The target was 4a-hydroxytetrahydrobiopterin dehydratase from Leptospira, possibly a single domain of it, and the binder was an antibody Fv.

Target sequence: MDPSELERIKKRIPSGWEIVSPEEIPVLEKTFHFTSYRSAVEFVNALAAIAEKMDHHPDLILRYNTVKVEVTTHSKKAITELDLSFVEKTEEVFLAL

Starting design: VH: QVQLQESGAEVMKPGASVKISCKATGYTFIGNEMEWMKQRPGGGLEYIGEIMPSNGKTYYNEKFKGKATFTADTSSNTAYMQLSSLTSEDSAVYYCAREFVALDYWGQGTTLTVSS VL: DIELTQSPATLSVTPGDSVSLSCRASQSVGKNLHWYQQKSHEPPRLLIKYATALESGIPSRFSGSGSGTDFTLSINSVETEDFGMYFCGQLRSLPITFGGGTKLEIK

Here is the predicted structure of the unmutated complex.
């Protein structure tokens, strides 16, 4: 992915998200914190529903009171508009729960 | 500003087909599902189905399979719903709505009258 | 399909009254239950998302509560502009389903 495109993406992503590039594929990543395991599970279920509807699936790592969300477009080896839409929806869900 | 502009009212004969459009502005069209709903006069809302513009994938409520067909044109940011084999039961207002995390923006509605 | 049952079907009230509208789901939808207002000749308008979160631009007299199968929309001190239809809708499972609505009308 072109470095100048990565800089444009950085200007568009919500606060607290990072771009990591394991194996040279950029991935949007953020860890969310919760007051209980039940709340974290609720968040995972909400994101799973969004993922199914979008046909666009993140990696979700559920731990005690946290969920790490990682999303990219593997077929494009890039961050696409689908990834940006997913992270925006993730933030809205987090604020609403 | 997010806006969904539907095509104008239609008066159709039984057995015909109609295509309703929903033009989206003010957001990333390909990143959000477009939903379609039916509402008869004085009635509740019925979900018809949805399309994901990025890949054209559709879901149809079983009640509307064979009745409704969805397409999306990403070059014009417009979703379409075609209703076939019209009957008087198809007379209703039809809404498009964007799904962000809920149905947060709705079109103004398209009134379809199927005269017998 | 997840059935949503709204009650009462009609509420007749005077401006200034406080009201609660009920929505019950046939199976758990978690918090994936949303409230919409529809005035005559207008499309629905999102009021409450995820059962409790007020949509931007919606007056604070509206509030939502509930999780699982039982949900409530509350309007504290009804204003004349609030009269119309109120629908709950669930997005937990396809097909999306709506309740039959509660009509809020002036007494």
């Amino acid at each position: 992915m072109d470095p100048s495109e990565l800089e444009r993406i950085k200007k568009r992503i919500p606060s607290g998200w990072e771009i990591v590039s394991p194996e040279e594929i950029p991935v949007l990543e953020k860890t969310f914190h919760f007051t209980s395991y039940r709340s974290a599970v609720e968040f995972v279920n909400a994101l799973a529903a969004i993922a199914e509807k979008m046909d666009h699936h993140p990696d979700l790592i559920l731990r005690y009171n946290t969920v790490k969300v990682e999303v990219t477009t593997h077929s494009k080896k890039a961050i696409t508009e689908l990834d940006l839409s997913f992270v925006e929806k993730t933030e809205e869900v987090f604020l609403a729960l | 500003q997010v806006q969904l502009q539907e095509s104008g009212a239609e008066v159709m004969k039984p057995g015909a087909s109609v295509k309703i459009s929903c033009k989206a502005t003010g957001y990333t069209f390909i990143g959000n599902e477009m939903e379609w709903m039916k509402q008869r006069p004085g009635g509740g809302l019925e979900y018809i189905g949805e399309i994901m513009p990025s890949n054209g994938k559709t879901y149809y409520n079983e009640k509307f399979k064979g009745k409704a067909t969805f397409t999306a044109d990403t070059s014009s940011n417009t979703a379409y719903m075609q209703l076939s084999s019209l009957t008087s039961e198809d007379s209703a207002v039809y809404y498009c709505a964007r799904e962000f995390v809920a149905l947060d923006y709705w079109g103004q509605g398209t009134t379809l009258t199927v005269s017998s | 399909d997840i059935e949503l049952t709204q009650s009462p079907a009609t509420l007749s009230v005077t401006p200034g009254d406080s009201v609660s509208l009920s929505c019950r789901a046939s199976q758990s939808v978690g918090k994936n239950l949303h409230w919409y207002q529809q005035k005559s000749h207008e499309p629905p308008r999102l009021l409450i998302k995820y059962a409790t979160a007020l949509e931007s631009g919606i007056p604070s007299r509206f509030s939502g509560s509930g999780s699982g199968t039982d949900f409530t929309l509350s309007i504290n001190s009804v204003e004349t502009e609030d009269f119309g239809m109120y629908f709950c809708g669930q997005l937990r499972s396809l097909p999306i389903t709506f309740g039959g609505g509660t009509k809020l009308e002036i007494k």

The site was mostly helical, spanning E42 to D55 and E81 to L97 and mixing charged and nonpolar side chains. Binder residues are marked VH or VL and numbered sequentially along each chain; unmarked residues are the target's. All structures and outcomes were computed, not measured.

The first candidate was VH K57->H/VL L94->Y. The CDR-H2 lysine formed a salt bridge with D55, and the CDR-L3 leucine grazed K53. Introducing the pair decreased predicted affinity relative to the start. Histidine, shorter and mostly uncharged, lost the bridge, and tyrosine added little at K53. The missing charge pair may explain the decline.

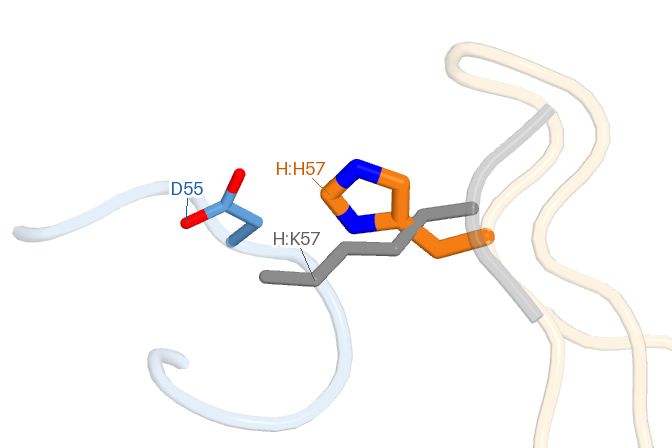
VH K57->H beside D55, with the old side chain gray, the new one orange and target residues blue. These views use one predicted model apiece and draw its polar contacts as dashes; the text goes by what most predictions agree on, which may be fewer bonds.

In VH T28->D/VH G31->L, both in CDR-H1, threonine had rested on E81 and the glycine backbone had hydrogen-bonded to S85 and K89. The variant's predicted affinity was about maintained. Leucine reached E81, L82 and S85, but the S85 hydrogen bond disappeared and aspartate sat near the like-charged E81. Gains and losses may have cancelled.

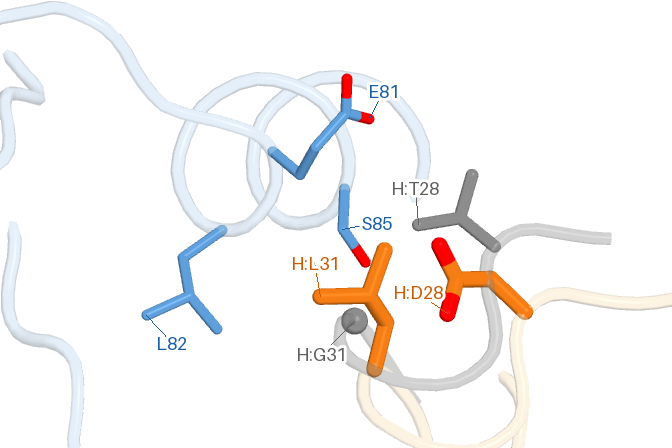
VH G31->L and VH T28->D near E81, L82 and S85.

VH E33->Y/VL Y50->I replaced a CDR-H1 glutamate that touched K53, hydrogen-bonded to the M54 backbone and paired with K89, and a CDR-L2 tyrosine covering A46, V93, A96 and L97. The call on predicted binding was strongly unfavorable. No reliable complex emerged, so added bulk at one position could not be separated from the lost ring at the other.

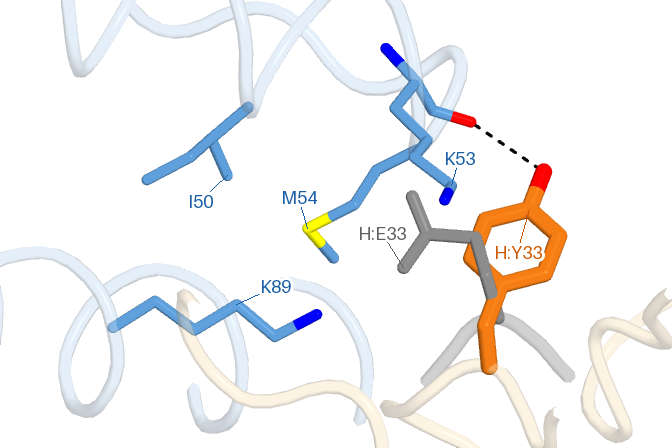
VH E33->Y with I50, K53, M54 and K89.

VL A53->V enlarged a CDR-L2 residue lying against A96. With it, the modelled association seemed to deteriorate. Valine still touched only A96. VH T28 gained a hydrogen bond to E81, but VH K57 left D55 and VH E33 lost its bond to M54, suggesting that the branched side chain nudged the whole Fv.

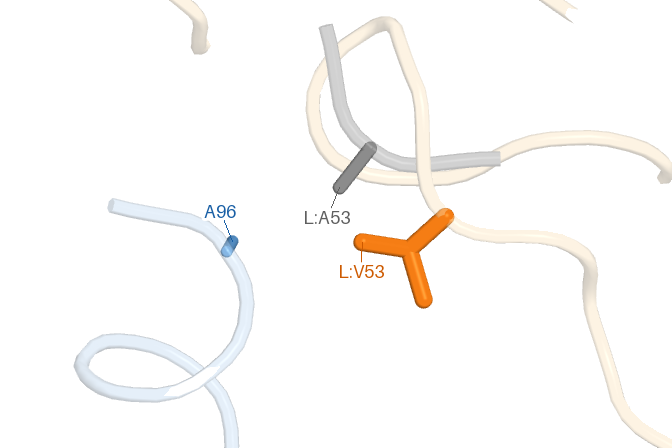
VL A53->V against A96.

VH S54->A altered a CDR-H2 serine resting on L82. Introducing it increased predicted affinity, and it became the running best. Alanine kept the contact, and VH M52 now reached L82 too. A methyl group probably suited the leucine surface better than a hydroxyl, which is costly to bury without a partner.

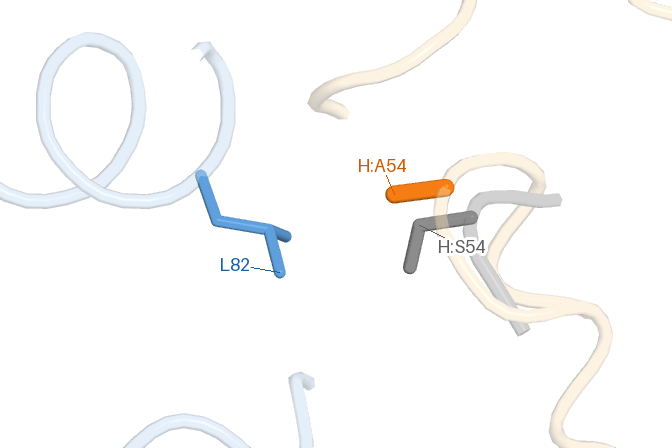
VH S54->A next to L82.

Next, VH I30->Q/VL Y50->F changed a CDR-H1 isoleucine touching E81 and the tyrosine over A46, V93, A96 and L97. The variant's predicted affinity increased, and both substitutions joined VH A54 in the running best. Glutamine made no lasting target contact, while phenylalanine covered the same patch. Shedding a hydroxyl there, or a greasy group beside E81, could have helped; neither was isolated here.

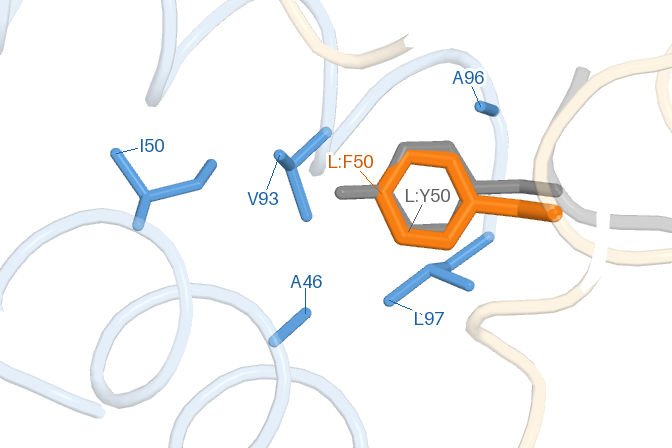
VL Y50->F over A46, I50, V93, A96 and L97.

VH V101->F/VL F50->Y enlarged a CDR-H3 valine lying on K89 and E92 and restored the hydroxyl to the ring on the nonpolar patch. The computed effect on binding was strongly unfavorable. VH F101 extended to I50 and V93, while VL Y50 came away from the target. The two rings may have competed for space around V93.

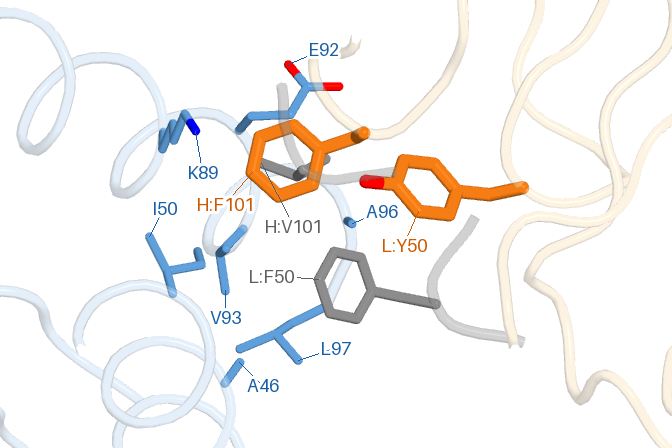
VH V101->F and VL F50->Y among A46, I50, K89, E92, V93, A96 and L97.

VL F50->K alone removed the ring from A46, V93, A96 and L97. The modelled association seemed to deteriorate sharply. The Fv had no dependable placement, plausibly because a flexible, charged chain could not replace a flat hydrophobic face.

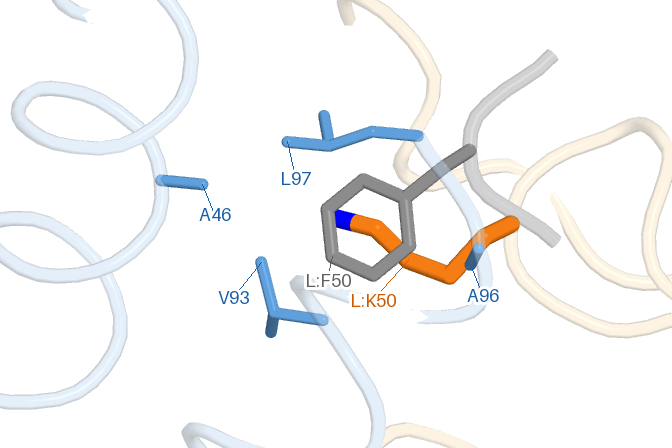
VL F50->K with A46, V93, A96 and L97.

VH E33->P replaced the glutamate bonded to M54 and K89. Introducing it left predicted affinity essentially unchanged. Proline lay against K53 and M54, and new hydrogen bonds joined VH N55 to D55 and the VH E99 backbone to K89. These perhaps compensated for the lost salt bridge. The running best kept its glutamate.

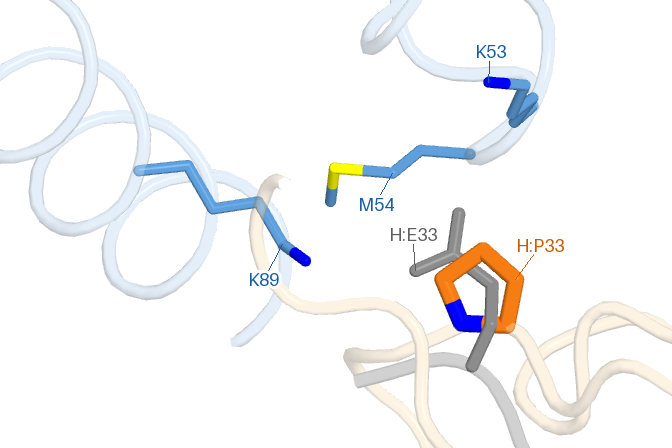
VH E33->P near K53, M54 and K89.

VH E33->P/VL F50->Y replaced that glutamate again, along with the phenylalanine on the nonpolar patch. Predicted affinity was again about maintained. Proline made the same contacts, and tyrosine covered A46, V93, A96 and L97. At least alongside proline, the hydroxyl appeared to matter little.

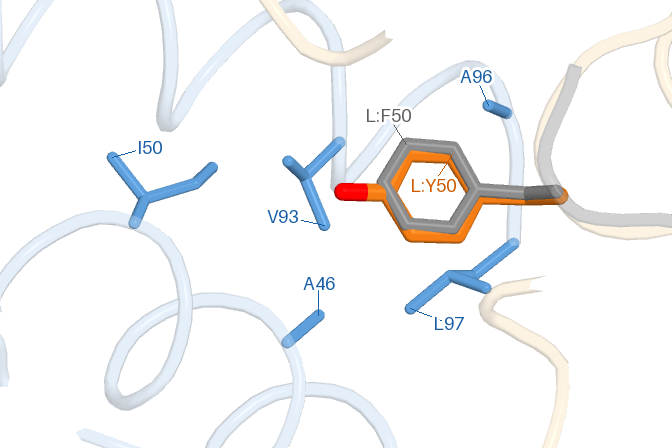
VL F50->Y over A46, I50, V93, A96 and L97.

VL K31->D reversed the charge of a CDR-L1 residue touching L97. The call on predicted binding was unfavorable. Aspartate kept that contact but lay close to E42, so repulsion was the likely cost.

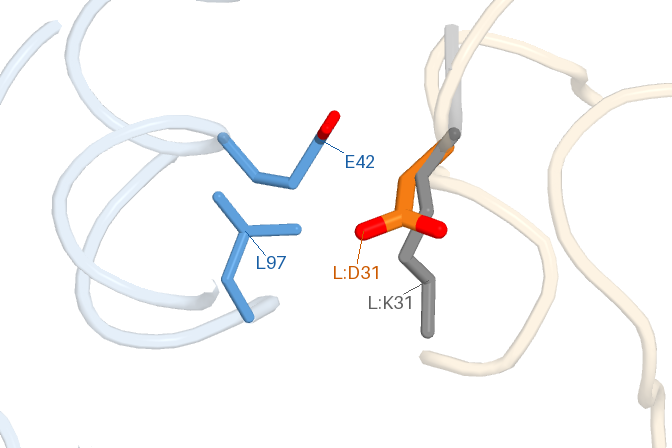
VL K31->D near E42 and L97.

In VH E50->R/VL L91->W, the CDR-H2 glutamate had formed a salt bridge with K53, and the CDR-L3 leucine had brushed A49 and K53. The modelled association seemed to weaken. Both new side chains pressed on K53 and arginine hydrogen-bonded to its backbone, while VL F50 lost A46. Putting a positive charge in place of the lysine's acidic partner probably hurt, though tryptophan's bulk may have contributed.

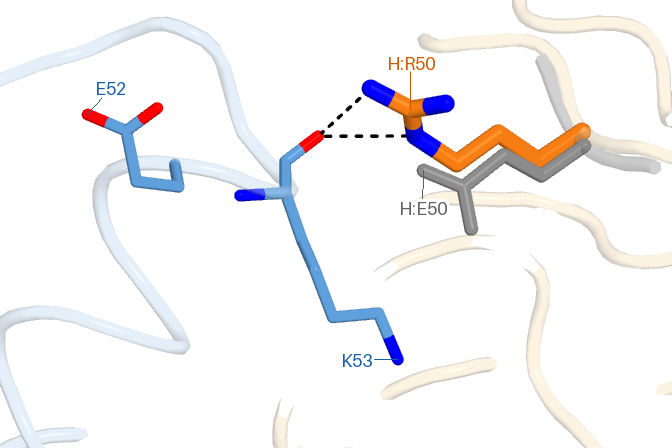
VH E50->R beside E52 and K53.

VL R92->Y/VL L94->Y changed a CDR-L3 arginine skimming N45 and A49 and the leucine now resting on K53. Introducing them left predicted affinity about the same. VL Y92 only grazed A49, and VL Y94 added a hydrogen bond to the K53 backbone, perhaps offset by VL F50 losing A46.

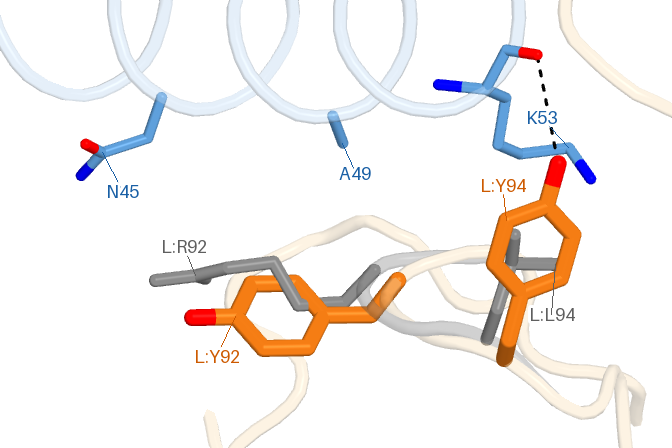
VL L94->Y and VL R92->Y near N45, A49 and K53.

VL K49->R/VL A53->V involved a framework lysine that paired with E92 and touched A96, and the alanine beside A96. The variant's predicted affinity decreased. Arginine kept the salt bridge but not A96, and VL F50 lost A46 and L97. Valine had already fared poorly alone, making it the likelier cause.

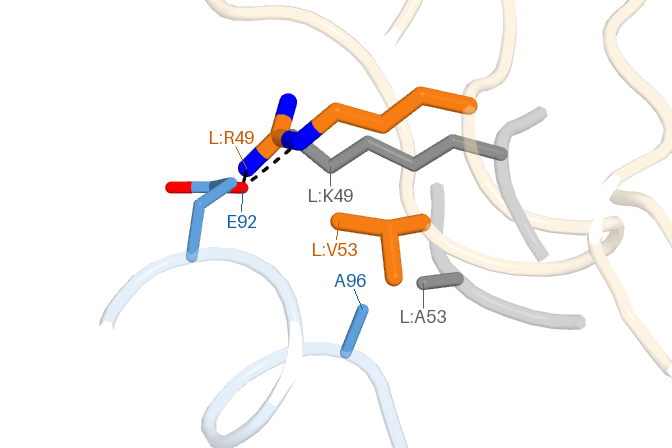
VL K49->R and VL A53->V with E92 and A96.

VH F29->S/VH V101->F replaced a CDR-H1 phenylalanine with no regular target contact and the valine on K89 and E92. The computed effect on binding was strongly unfavorable. VH F101 again reached I50 and V93, and the Fv shifted, losing the VH K57 bridge to D55 and the VH M52 contact with M54. Crowding was a plausible cause, although serine might also have loosened CDR-H1.

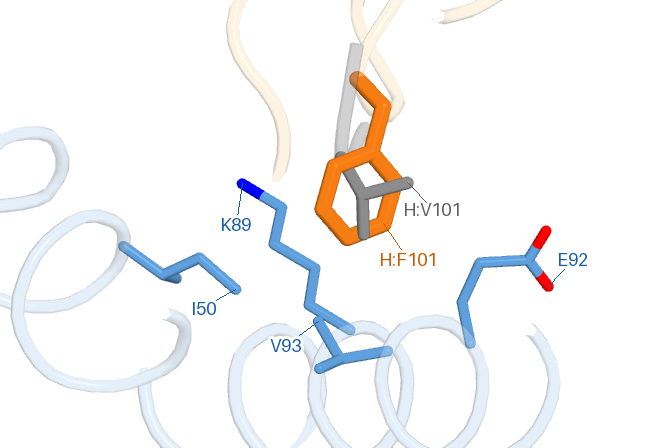
VH V101->F among I50, K89, E92 and V93.

VL F50->Y/VL L94->Y changed the ring on the nonpolar patch and the leucine on K53. The modelled association seemed to deteriorate. VL Y50 missed A46, while VL Y94 hydrogen-bonded to the K53 backbone. Each had appeared in a neutral candidate, and the contacts did not clearly explain this decline.

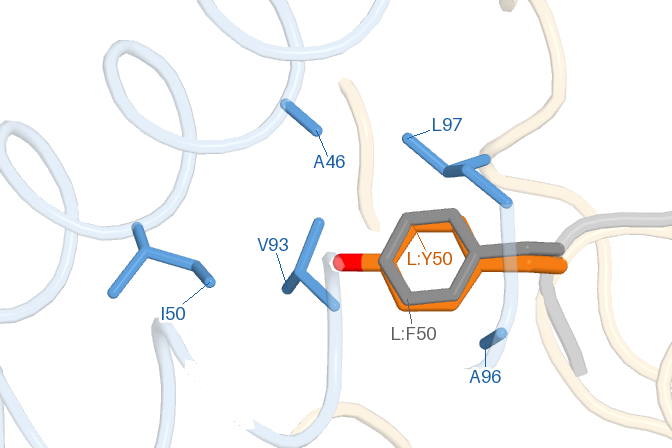
VL F50->Y with A46, I50, V93, A96 and L97.

VL L94->N put a polar side chain where leucine lay against K53. Introducing it left predicted affinity roughly unchanged. Asparagine hydrogen-bonded to K53 and VL F50 lost A46, apparently an even trade.

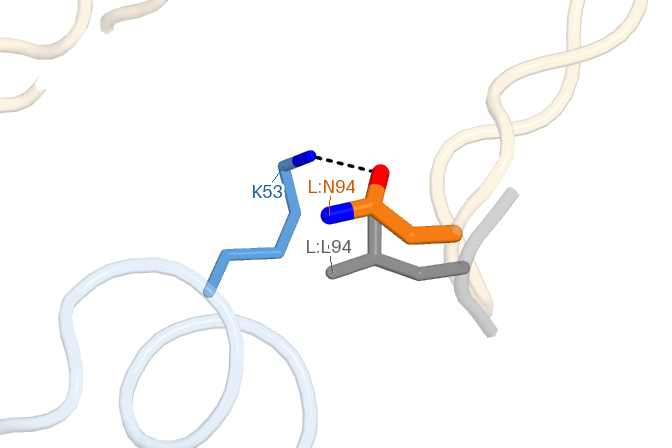
VL L94->N beside K53.

The best design overall carried VH I30->Q/VH S54->A/VL Y50->F. Its predicted binding was far better than the start's, with a confidently modelled interface.

Final design: VH: QVQLQESGAEVMKPGASVKISCKATGYTFQGNEMEWMKQRPGGGLEYIGEIMPANGKTYYNEKFKGKATFTADTSSNTAYMQLSSLTSEDSAVYYCAREFVALDYWGQGTTLTVSS VL: DIELTQSPATLSVTPGDSVSLSCRASQSVGKNLHWYQQKSHEPPRLLIKFATALESGIPSRFSGSGSGTDFTLSINSVETEDFGMYFCGQLRSLPITFGGGTKLEIK

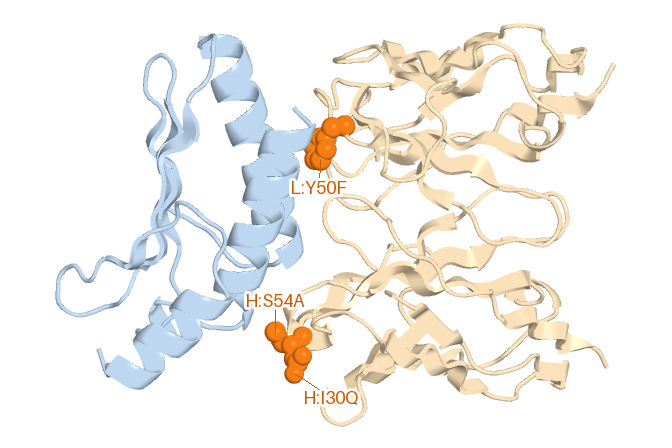
The final complex, target pale blue and binder pale orange, with side chains that differ from the start as orange spheres.

For this target, the predictions favored an aromatic ring at VL 50 over A46, V93, A96 and L97, with phenylalanine in the best design and tyrosine sometimes tolerated. They favored alanine at VH 54 against L82, beside VH M52, and compact residues at VL 53 and VH 101. Complementary charges surrounded these contacts: VH E35, VH E50 and VH E99 around K53, VH K57 at D55, and VL K49 at E92, near where VH F100 lay across E88, K89 and E92. VH 33 accepted glutamate or proline, and VL 94 leucine or asparagine. The predictions argued against lysine at VL 50, aspartate at VL 31 near E42, and valine at VL 53. On the evidence of paired substitutions only, they also disfavored phenylalanine at VH 101 and removing the charged partners of K53 or D55.